The target is a CENP-V/GFA domain-containing protein from Alphaproteobacteria, and the sequence used may represent only one domain of it. The starting binder was a minibinder of 77 residues.

Target sequence: MAAEGGCLCRGVRYRIDGEVGPAGYCHCADCRKLTGSPFGISSPVAIQDFVIESGNLGAFTKQADSGRSLTRYFCPDCGSPIYTWAPDNPDVAYVKAGTFDEPELIHPTLEAWCGSRVDWAVIPQDLAQFEKGRFA

Starting binder sequence: GDEEDEEEFQEFLKSALTPKELEEYRKKVSKEDKEKLKKLYLKIKAGGVAENGIKLFIRSVILGLINDDDDDISFFQ

Predicted starting complex, target first:
Amino acid sequence: MAAEGGCLCRGVRYRIDGEVGPAGYCHCADCRKLTGSPFGISSPVAIQDFVIESGNLGAFTKQADSGRSLTRYFCPDCGSPIYTWAPDNPDVAYVKAGTFDEPELIHPTLEAWCGSRVDWAVIPQDLAQFEKGRFA
Amino acid sequence: GDEEDEEEFQEFLKSALTPKELEEYRKKVSKEDKEKLKKLYLKIKAGGVAENGIKLFIRSVILGLINDDDDDISFFQ
């Protein structure tokens, strides 16, 4: 069955015509600023299966000194982050877990950037933990 | 058993990664993280995730681990 989701104002709607990968927590500071929360949570989806059915997305691209980049797509009307994409893994959309109409489809299995985790975040105990990044 | 699990995971890695990425994985990823990835792979496979979904997910984790430079870019952002 296809998964569906979108932003807070419903101006952006998407459909996923394929598998939704297990989710991961990210504790990096960028995810905290993006979400206004202790972390972000995303599920990978093949980009060919991720279909924007309606609405226009805003984009914000952060480029690192290495030349690597990440683009964050969001609803420009209400601000909801929708997905991220990077040229280093171009066939995958990282869909923000909070945008799914059926949140029960989200199955967190790992956490990344654990060295950046804030003390007040409540973390499931059974996640695979990766220290990824300079804070490890 | 454990030997069958390790063989299965190694065959999965060959199918999911390019030869260059596999070389980088073997060189750059710690023994601890390799074990975490194997356990994670086996868990999500036992949970019924289809092969293409497993590839998307595990490959995303591995690319994040082998691209461990001073950048603050992560595939789960």

The site on the target spanned strand residues such as P44, V45, L70 and Y94, the cysteines C26, C28 and C31, and a C-terminal stretch from A128 to A136. All structures and binding effects described here were inferred by computation, not observed in experiments.

## Variant 1: I73F

In the binder's C-terminal loop, I73 lay against target A64, R68 and L70. Its replacement by phenylalanine was predicted to be beneficial, and I73F was carried forward. F73 still touched target R68 and L70 and formed a backbone hydrogen bond with target G133. The broader ring may have covered the leucine and the aliphatic part of the arginine more fully.

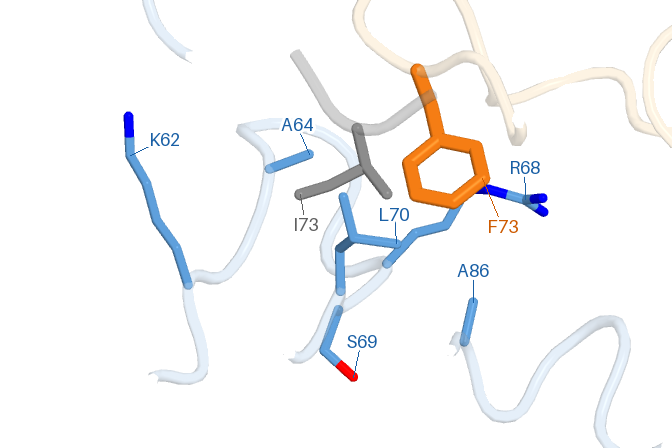
Close-up of I73F, with the old side chain in gray, the new one in orange, and target residues including A64, R68 and L70 in blue. In every panel, a dashed line is a polar contact in that particular model; only those that persist from model to model count as bonds in the text.

## Variant 2: N52K/F57L/D68P/D72H

In binder helix 4, N52 touched target E19, and F57 touched target P22 and L110. In the binder's loop, D68 hydrogen-bonded through its backbone to target R134, while D72 rested on target W113. Together, the four changes were predicted to be beneficial, giving a new best design so far.

K52 added a salt bridge to target D49, and L57 kept the phenylalanine's partners. P68 met target R134 and formed a backbone hydrogen bond with target G133, while H72 bonded to the backbone of target R68 and S69. The new charge pair and a less acidic loop may both have helped, but no single change could be credited.

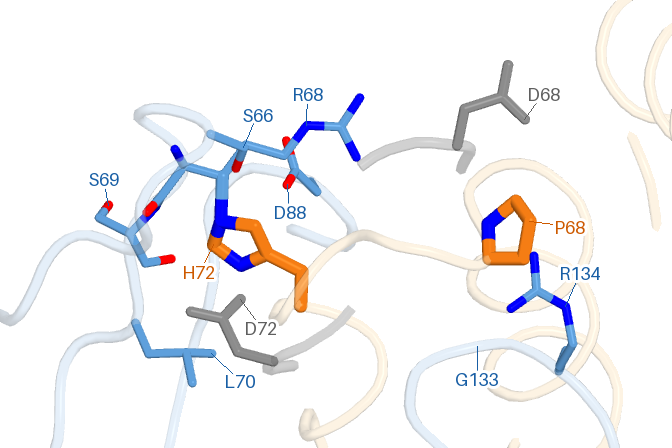
Close-up of D72H and D68P near target R68, S69, G133 and R134, with the old binder laid onto the new pose.

## Variant 3: K52Y

Binder K52 lay against target E19 and paired with target D49. Relative to the best design so far, tyrosine here was predicted to be deleterious, and it was not kept. Y52 touched target E19 and A46 but lost the salt bridge, suggesting that this acidic patch suited a positive charge better than a ring. Binder helix 3 also traded its contacts with target F135 for target F130, a rearrangement whose contribution was unclear.

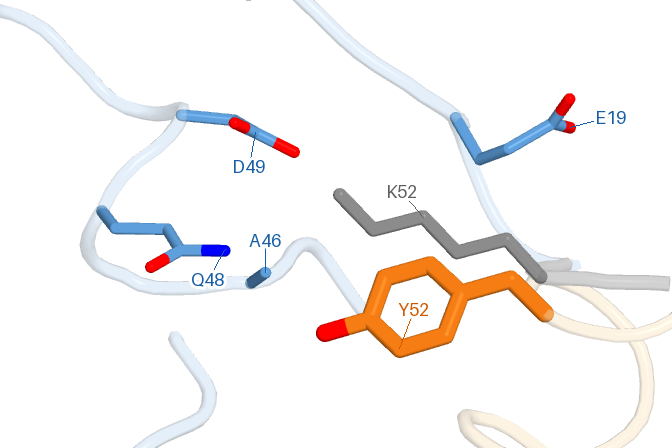
Close-up of K52Y with target E19, A46, Q48 and D49.

## Variant 4: K36H

In binder helix 3, K36 rested on target F135. The change to histidine was predicted to be neutral and was not adopted. H36 met the same ring, as binder V61 now did too. The imidazole apparently served about as well as lysine's aliphatic stem.

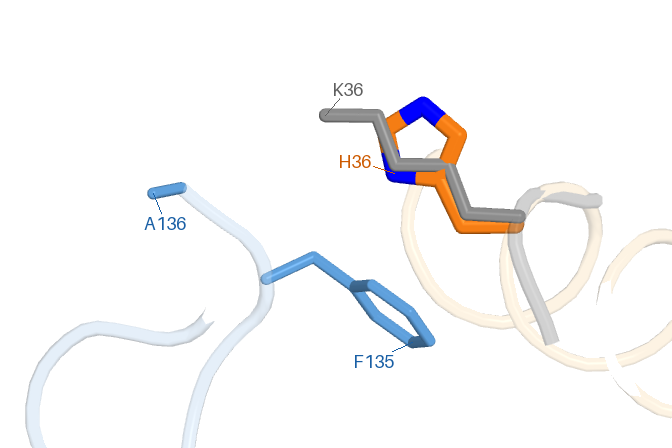
Close-up of K36H beside target F135 and A136.

## Variant 5: L56P

L56, in binder helix 4, sat against target P44, V45 and A46. Proline was predicted to be strongly deleterious, so leucine stayed. P56 touched target P44 and V92 but not V45 or A46, and binder helix 3 again switched to target F130. Proline probably fitted this nonpolar patch less well, and its lack of an amide hydrogen may also have strained the helix.

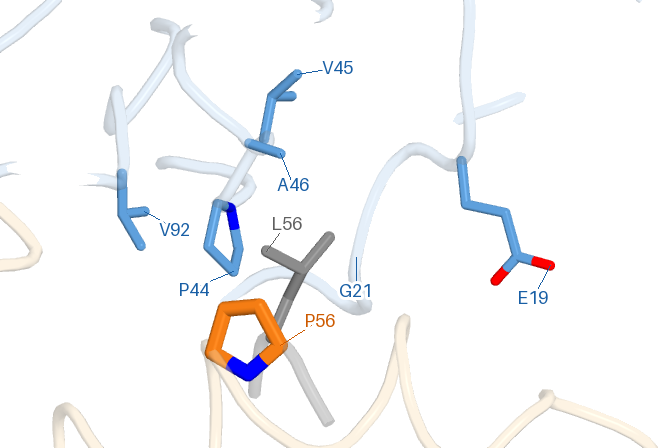
Close-up of L56P with target P44, V45, A46 and V92.

## Variant 6: L56Y

The same binder leucine, on target P44, V45 and A46, was next changed to tyrosine. This too was predicted to be strongly deleterious and was discarded. Y56 reached target P44, A46 and V92 but lost V45, and the helix 3 switch recurred. With both a smaller and a larger residue faring badly, the patch appeared to select for leucine's size and shape.

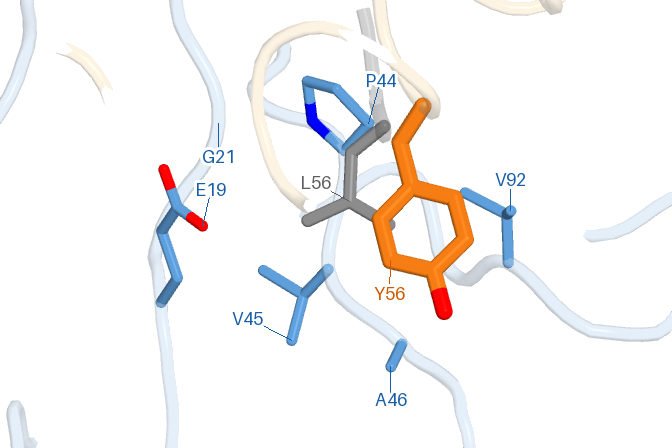
Close-up of L56Y with target P44, V45, A46 and V92.

## Variant 7: D33Y

Binder D33, in helix 3, touched target F135. A deleterious effect was predicted for tyrosine, and the aspartate was retained. Y33 kept that contact and hydrogen-bonded to the F135 backbone, but binder L37 lost target F135 and binder P68 no longer lay on target R134. The bulky ring may have gained its bond at the expense of its neighbours.

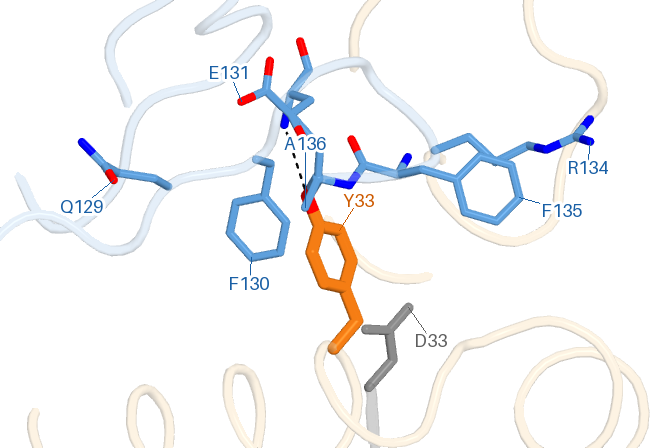
Close-up of D33Y with target F130, R134, F135 and A136.

## Variant 8: F75S

In the binder's terminal loop, F75 lay against target A86, N89 and Y94. Shortening it to serine was predicted to be deleterious, leaving the best design so far unchanged. S75 had no persistent contact with the target, and the binder shifted its pose. The ring had probably helped to anchor the loop across a distance that serine could not span.

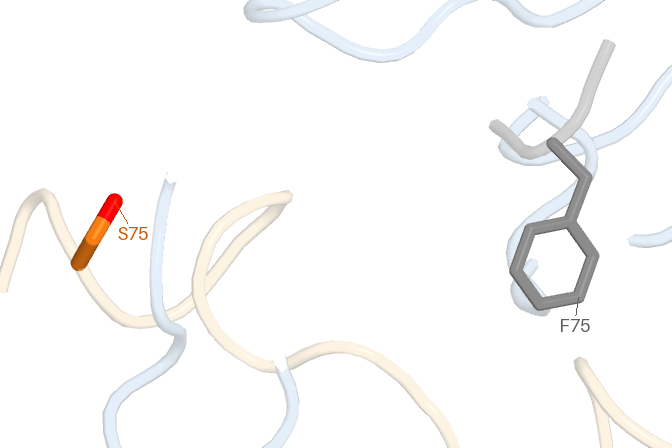
Close-up of F75S, with the old binder laid onto the new pose and no target residue near enough to be drawn.

## Variant 9: K36W

Binder K36, on target F135, was changed to tryptophan. The substitution was predicted to be deleterious and was dropped. W36 still touched F135, and binder K43 gained a salt bridge to target D126, so the contacts did not explain the result. Since histidine had been tolerated, the indole may simply have been too large.

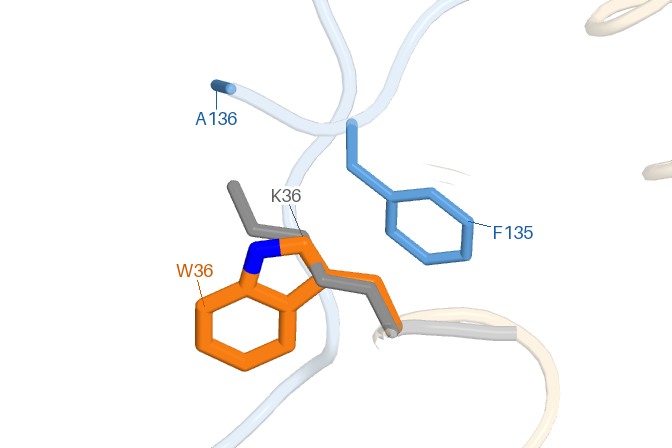
Close-up of K36W beside target F135 and A136.

## Variant 10: F73S

In the best design so far, binder F73 no longer held any consistent contact with the target. Serine in its place was predicted to be deleterious, and phenylalanine remained. S73 hydrogen-bonded to target D65, but the binder settled in a different pose. The ring may have shaped the loop even without a fixed partner.

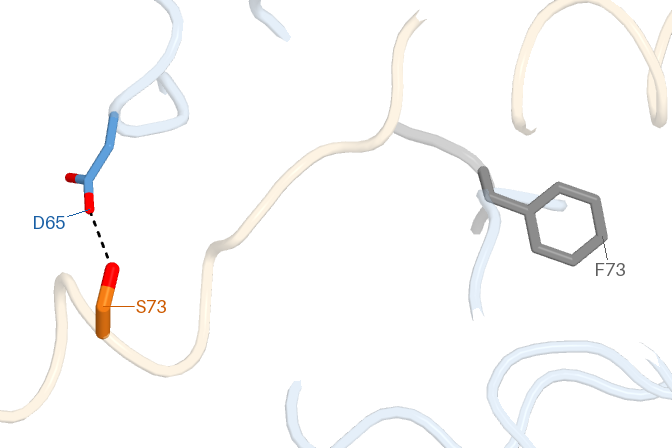
Close-up of F73S with target D65, the old binder being laid onto the new pose.

## Variant 11: F76H

Binder F76 lay among target G24, P44, Y94 and L110, with its backbone hydrogen-bonded to target S42. The variant with histidine was set aside because the change was predicted to be deleterious. H76 kept no lasting target contact, and the pose moved. A smaller, more polar ring was probably a poor match for these largely nonpolar surroundings.

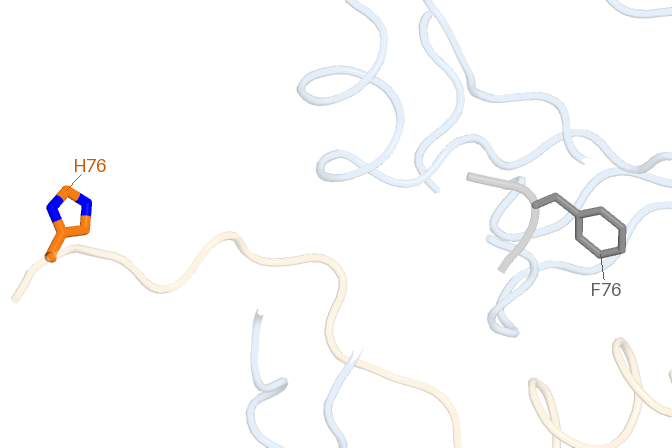
Close-up of F76H, with the old binder laid onto the new pose and no target residue within drawing range.

## Variant 12: L40E

L40, in binder helix 3, rested on target A128. Introducing glutamate was predicted to be deleterious, and the change was not retained. E40 still touched A128 and gained a hydrogen bond to target T109, while the helix switched from target F135 to F130. The bond probably did not repay the cost of placing a charge against a nonpolar surface.

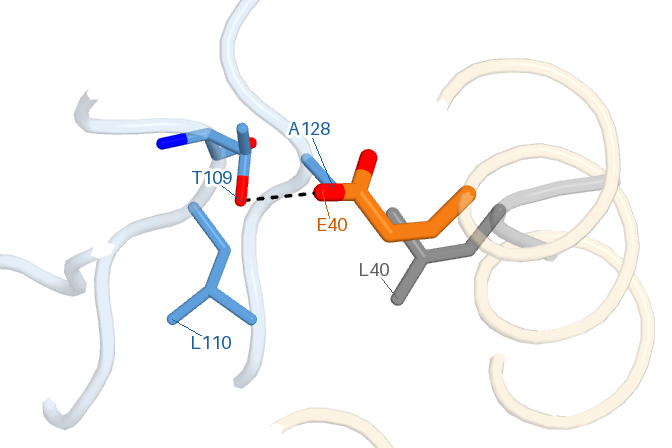
Close-up of L40E with target T109, L110 and A128.

## Variant 13: L37I/S60L/P68G/Q77E

Binder L37 touched target F135, binder S60 hydrogen-bonded to target Y94, and binder P68 met target G133 and R134. The binder's terminal Q77 lay against target C26, C28, C31 and L70, bonding to target R72 and, through its backbone, to target T84 and K96. The combination was predicted to be strongly deleterious, and none of it was kept.

I37 stayed on target F135. L60 spread over target P44, N89, V92 and Y94 but lost the hydrogen bond, and G68 only grazed target R134. E77 paired with target R68 and bonded to target W113, giving up target C26, C31, R72 and K96. The disturbed terminal network was a plausible cause, as were the lost serine bond and a more flexible loop, but these could not be separated.

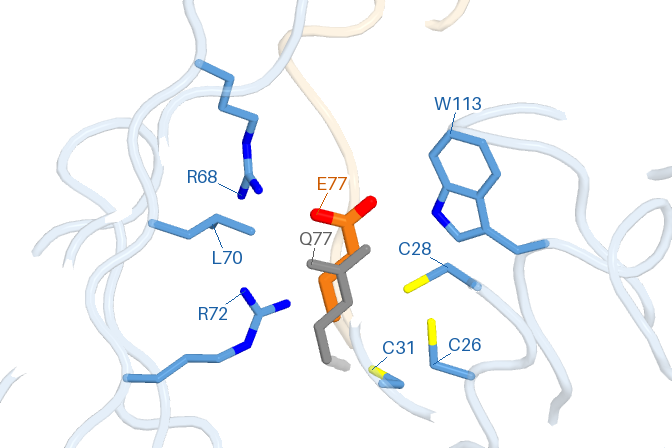
Close-up of Q77E with target C26, C28, C31, R68, R72 and W113.

## Variant 14: D71F

Binder D71, in the loop, only brushed target A64, D65, W113 and K132. For phenylalanine the predicted effect was deleterious, so the aspartate stayed. F71 settled on target A64 alone, perhaps leaving much of its ring exposed. Binder helix 3 again moved to target F130, a switch by now seen with too many unrelated changes to explain any one of them.

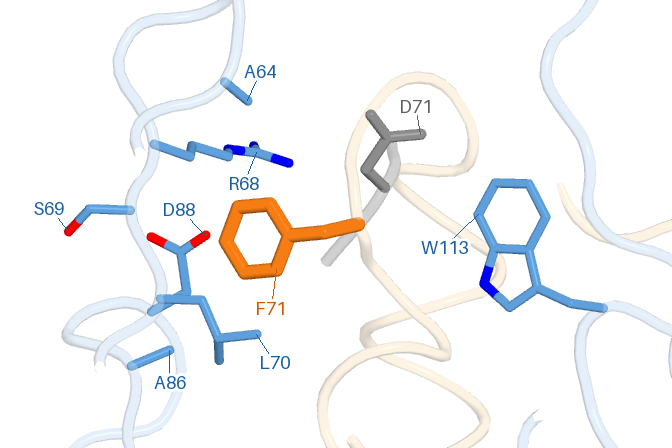
Close-up of D71F with target A64, R68, L70 and W113.

## Variant 15: L40D

Binder L40, in contact with target A128, was changed to aspartate. Like glutamate, it was predicted to be deleterious and was rejected. D40 scarcely reached A128, and farther away binder F75 lost target N89 and Y94. The two acidic substitutions together suggested that this position preferred an uncharged, nonpolar side chain.

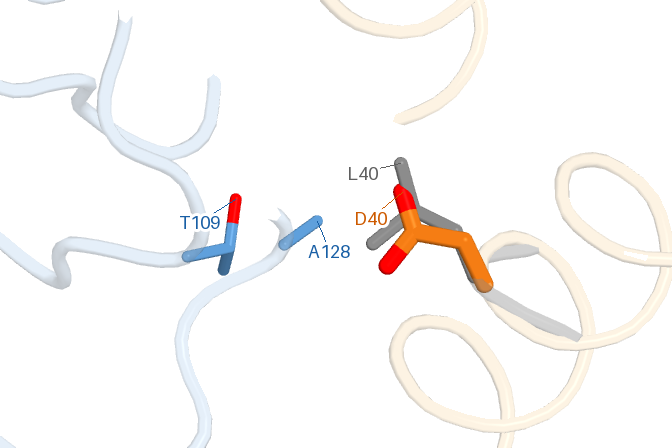
Close-up of L40D with target T109 and A128.

## Variant 16: F75Y

Binder F75, against target A86, N89 and Y94, was changed to tyrosine. The added hydroxyl was predicted to be beneficial, and this variant became the best design so far. Y75 touched target A86, D88 and Y94 and hydrogen-bonded to target R68 and D88. Binder G64 and N67 gained backbone bonds to target R134 as binder P68 released it. Tyrosine probably preserved the anchoring ring that serine lacked while also satisfying nearby polar groups.

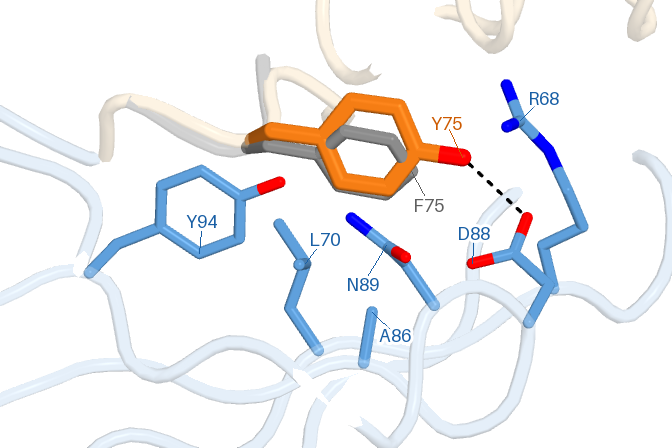
Close-up of F75Y with target R68, A86, D88, N89 and Y94.

## Variant 17: L56F

Binder L56 now contacted target P44, V45, A46 and V92. Phenylalanine was predicted to be strongly deleterious here and was not carried forward. F56 touched the same residues, so its partners alone did not account for the penalty, although binder K52 lost target E19 and some loop contacts changed. As with proline and tyrosine, a poorer fit than leucine's seemed likely.

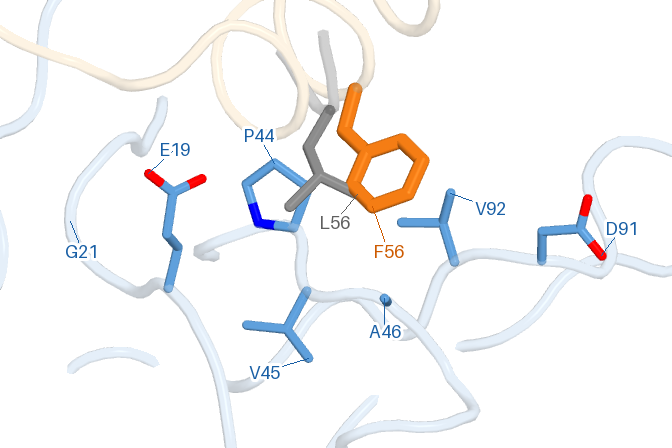
Close-up of L56F with target E19, P44, V45, A46 and V92.

## Variant 18: K52N/F73I/S74F/Y75P

Binder K52 touched target E19 and paired with target D49, while binder F73 lay on target A64, R68 and L70. Binder S74 made only glancing contact with target C26, L70, A112 and W113, and binder Y75 bonded to target R68 and D88. Changing all four was predicted to be deleterious, and the set was discarded.

N52 lost the salt bridge, I73 met target R68, S69 and L70, and P75 retained only target Y94. F74 gained packing against target A112, W113, K132 and G133. The lost polar interactions may have outweighed that gain, though the individual effects were unresolved.

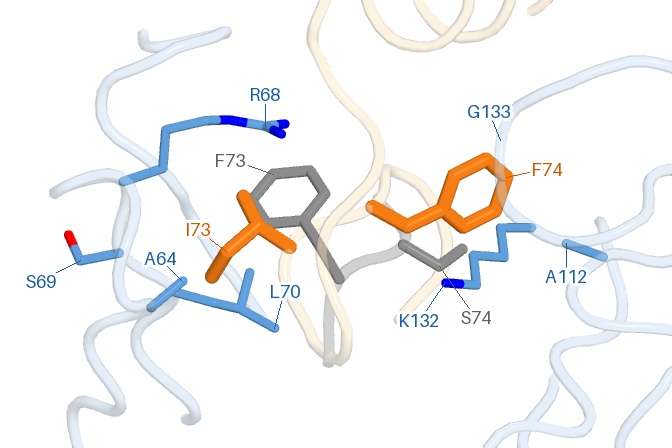
Close-up of F73I and S74F with target R68, L70, A112, K132 and G133.

## The resulting design

The best design overall was variant 16, carrying N52K/F57L/D68P/D72H/I73F/F75Y. It was predicted to be a large improvement on the starting binder, and its interface was modelled with confidence.

Final binder sequence: GDEEDEEEFQEFLKSALTPKELEEYRKKVSKEDKEKLKKLYLKIKAGGVAEKGIKLLIRSVILGLINPDDDHFSYFQ

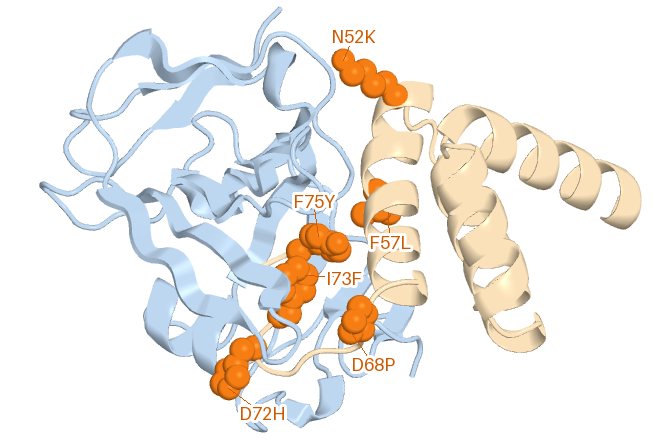
The whole final complex, with the target in pale blue, the binder in pale orange, and side chains that differ from the start as orange spheres.

The predictions favored a binder that gripped this target with both its helices and its C-terminal loop. Binder position 56 was the most sensitive of those changed singly: leucine suited target P44, V45, A46 and V92, whereas proline and aromatic rings were heavily penalized. Lysine was favored at binder position 52, beside acidic target E19 and D49, and leucine at position 40, over target A128. In the loop, the predictions favored phenylalanine at 73 near target R68 and L70, tyrosine at 75 to reach target R68 and D88, and phenylalanine at 76 against target P44, Y94 and L110. Binder S60 and Q77 supplied hydrogen bonds that seemed worth preserving, although neither was tested alone.

The predictions disfavored acidic residues at binder position 40, smaller or more polar replacements for the loop's rings that left them without their packing, and the bulky aromatics tried at 33, 36, 52 and 71, although histidine was tolerated at 36. A new hydrogen bond was not sufficient in itself, and was best added, as at position 75, by a side chain that also kept the existing packing.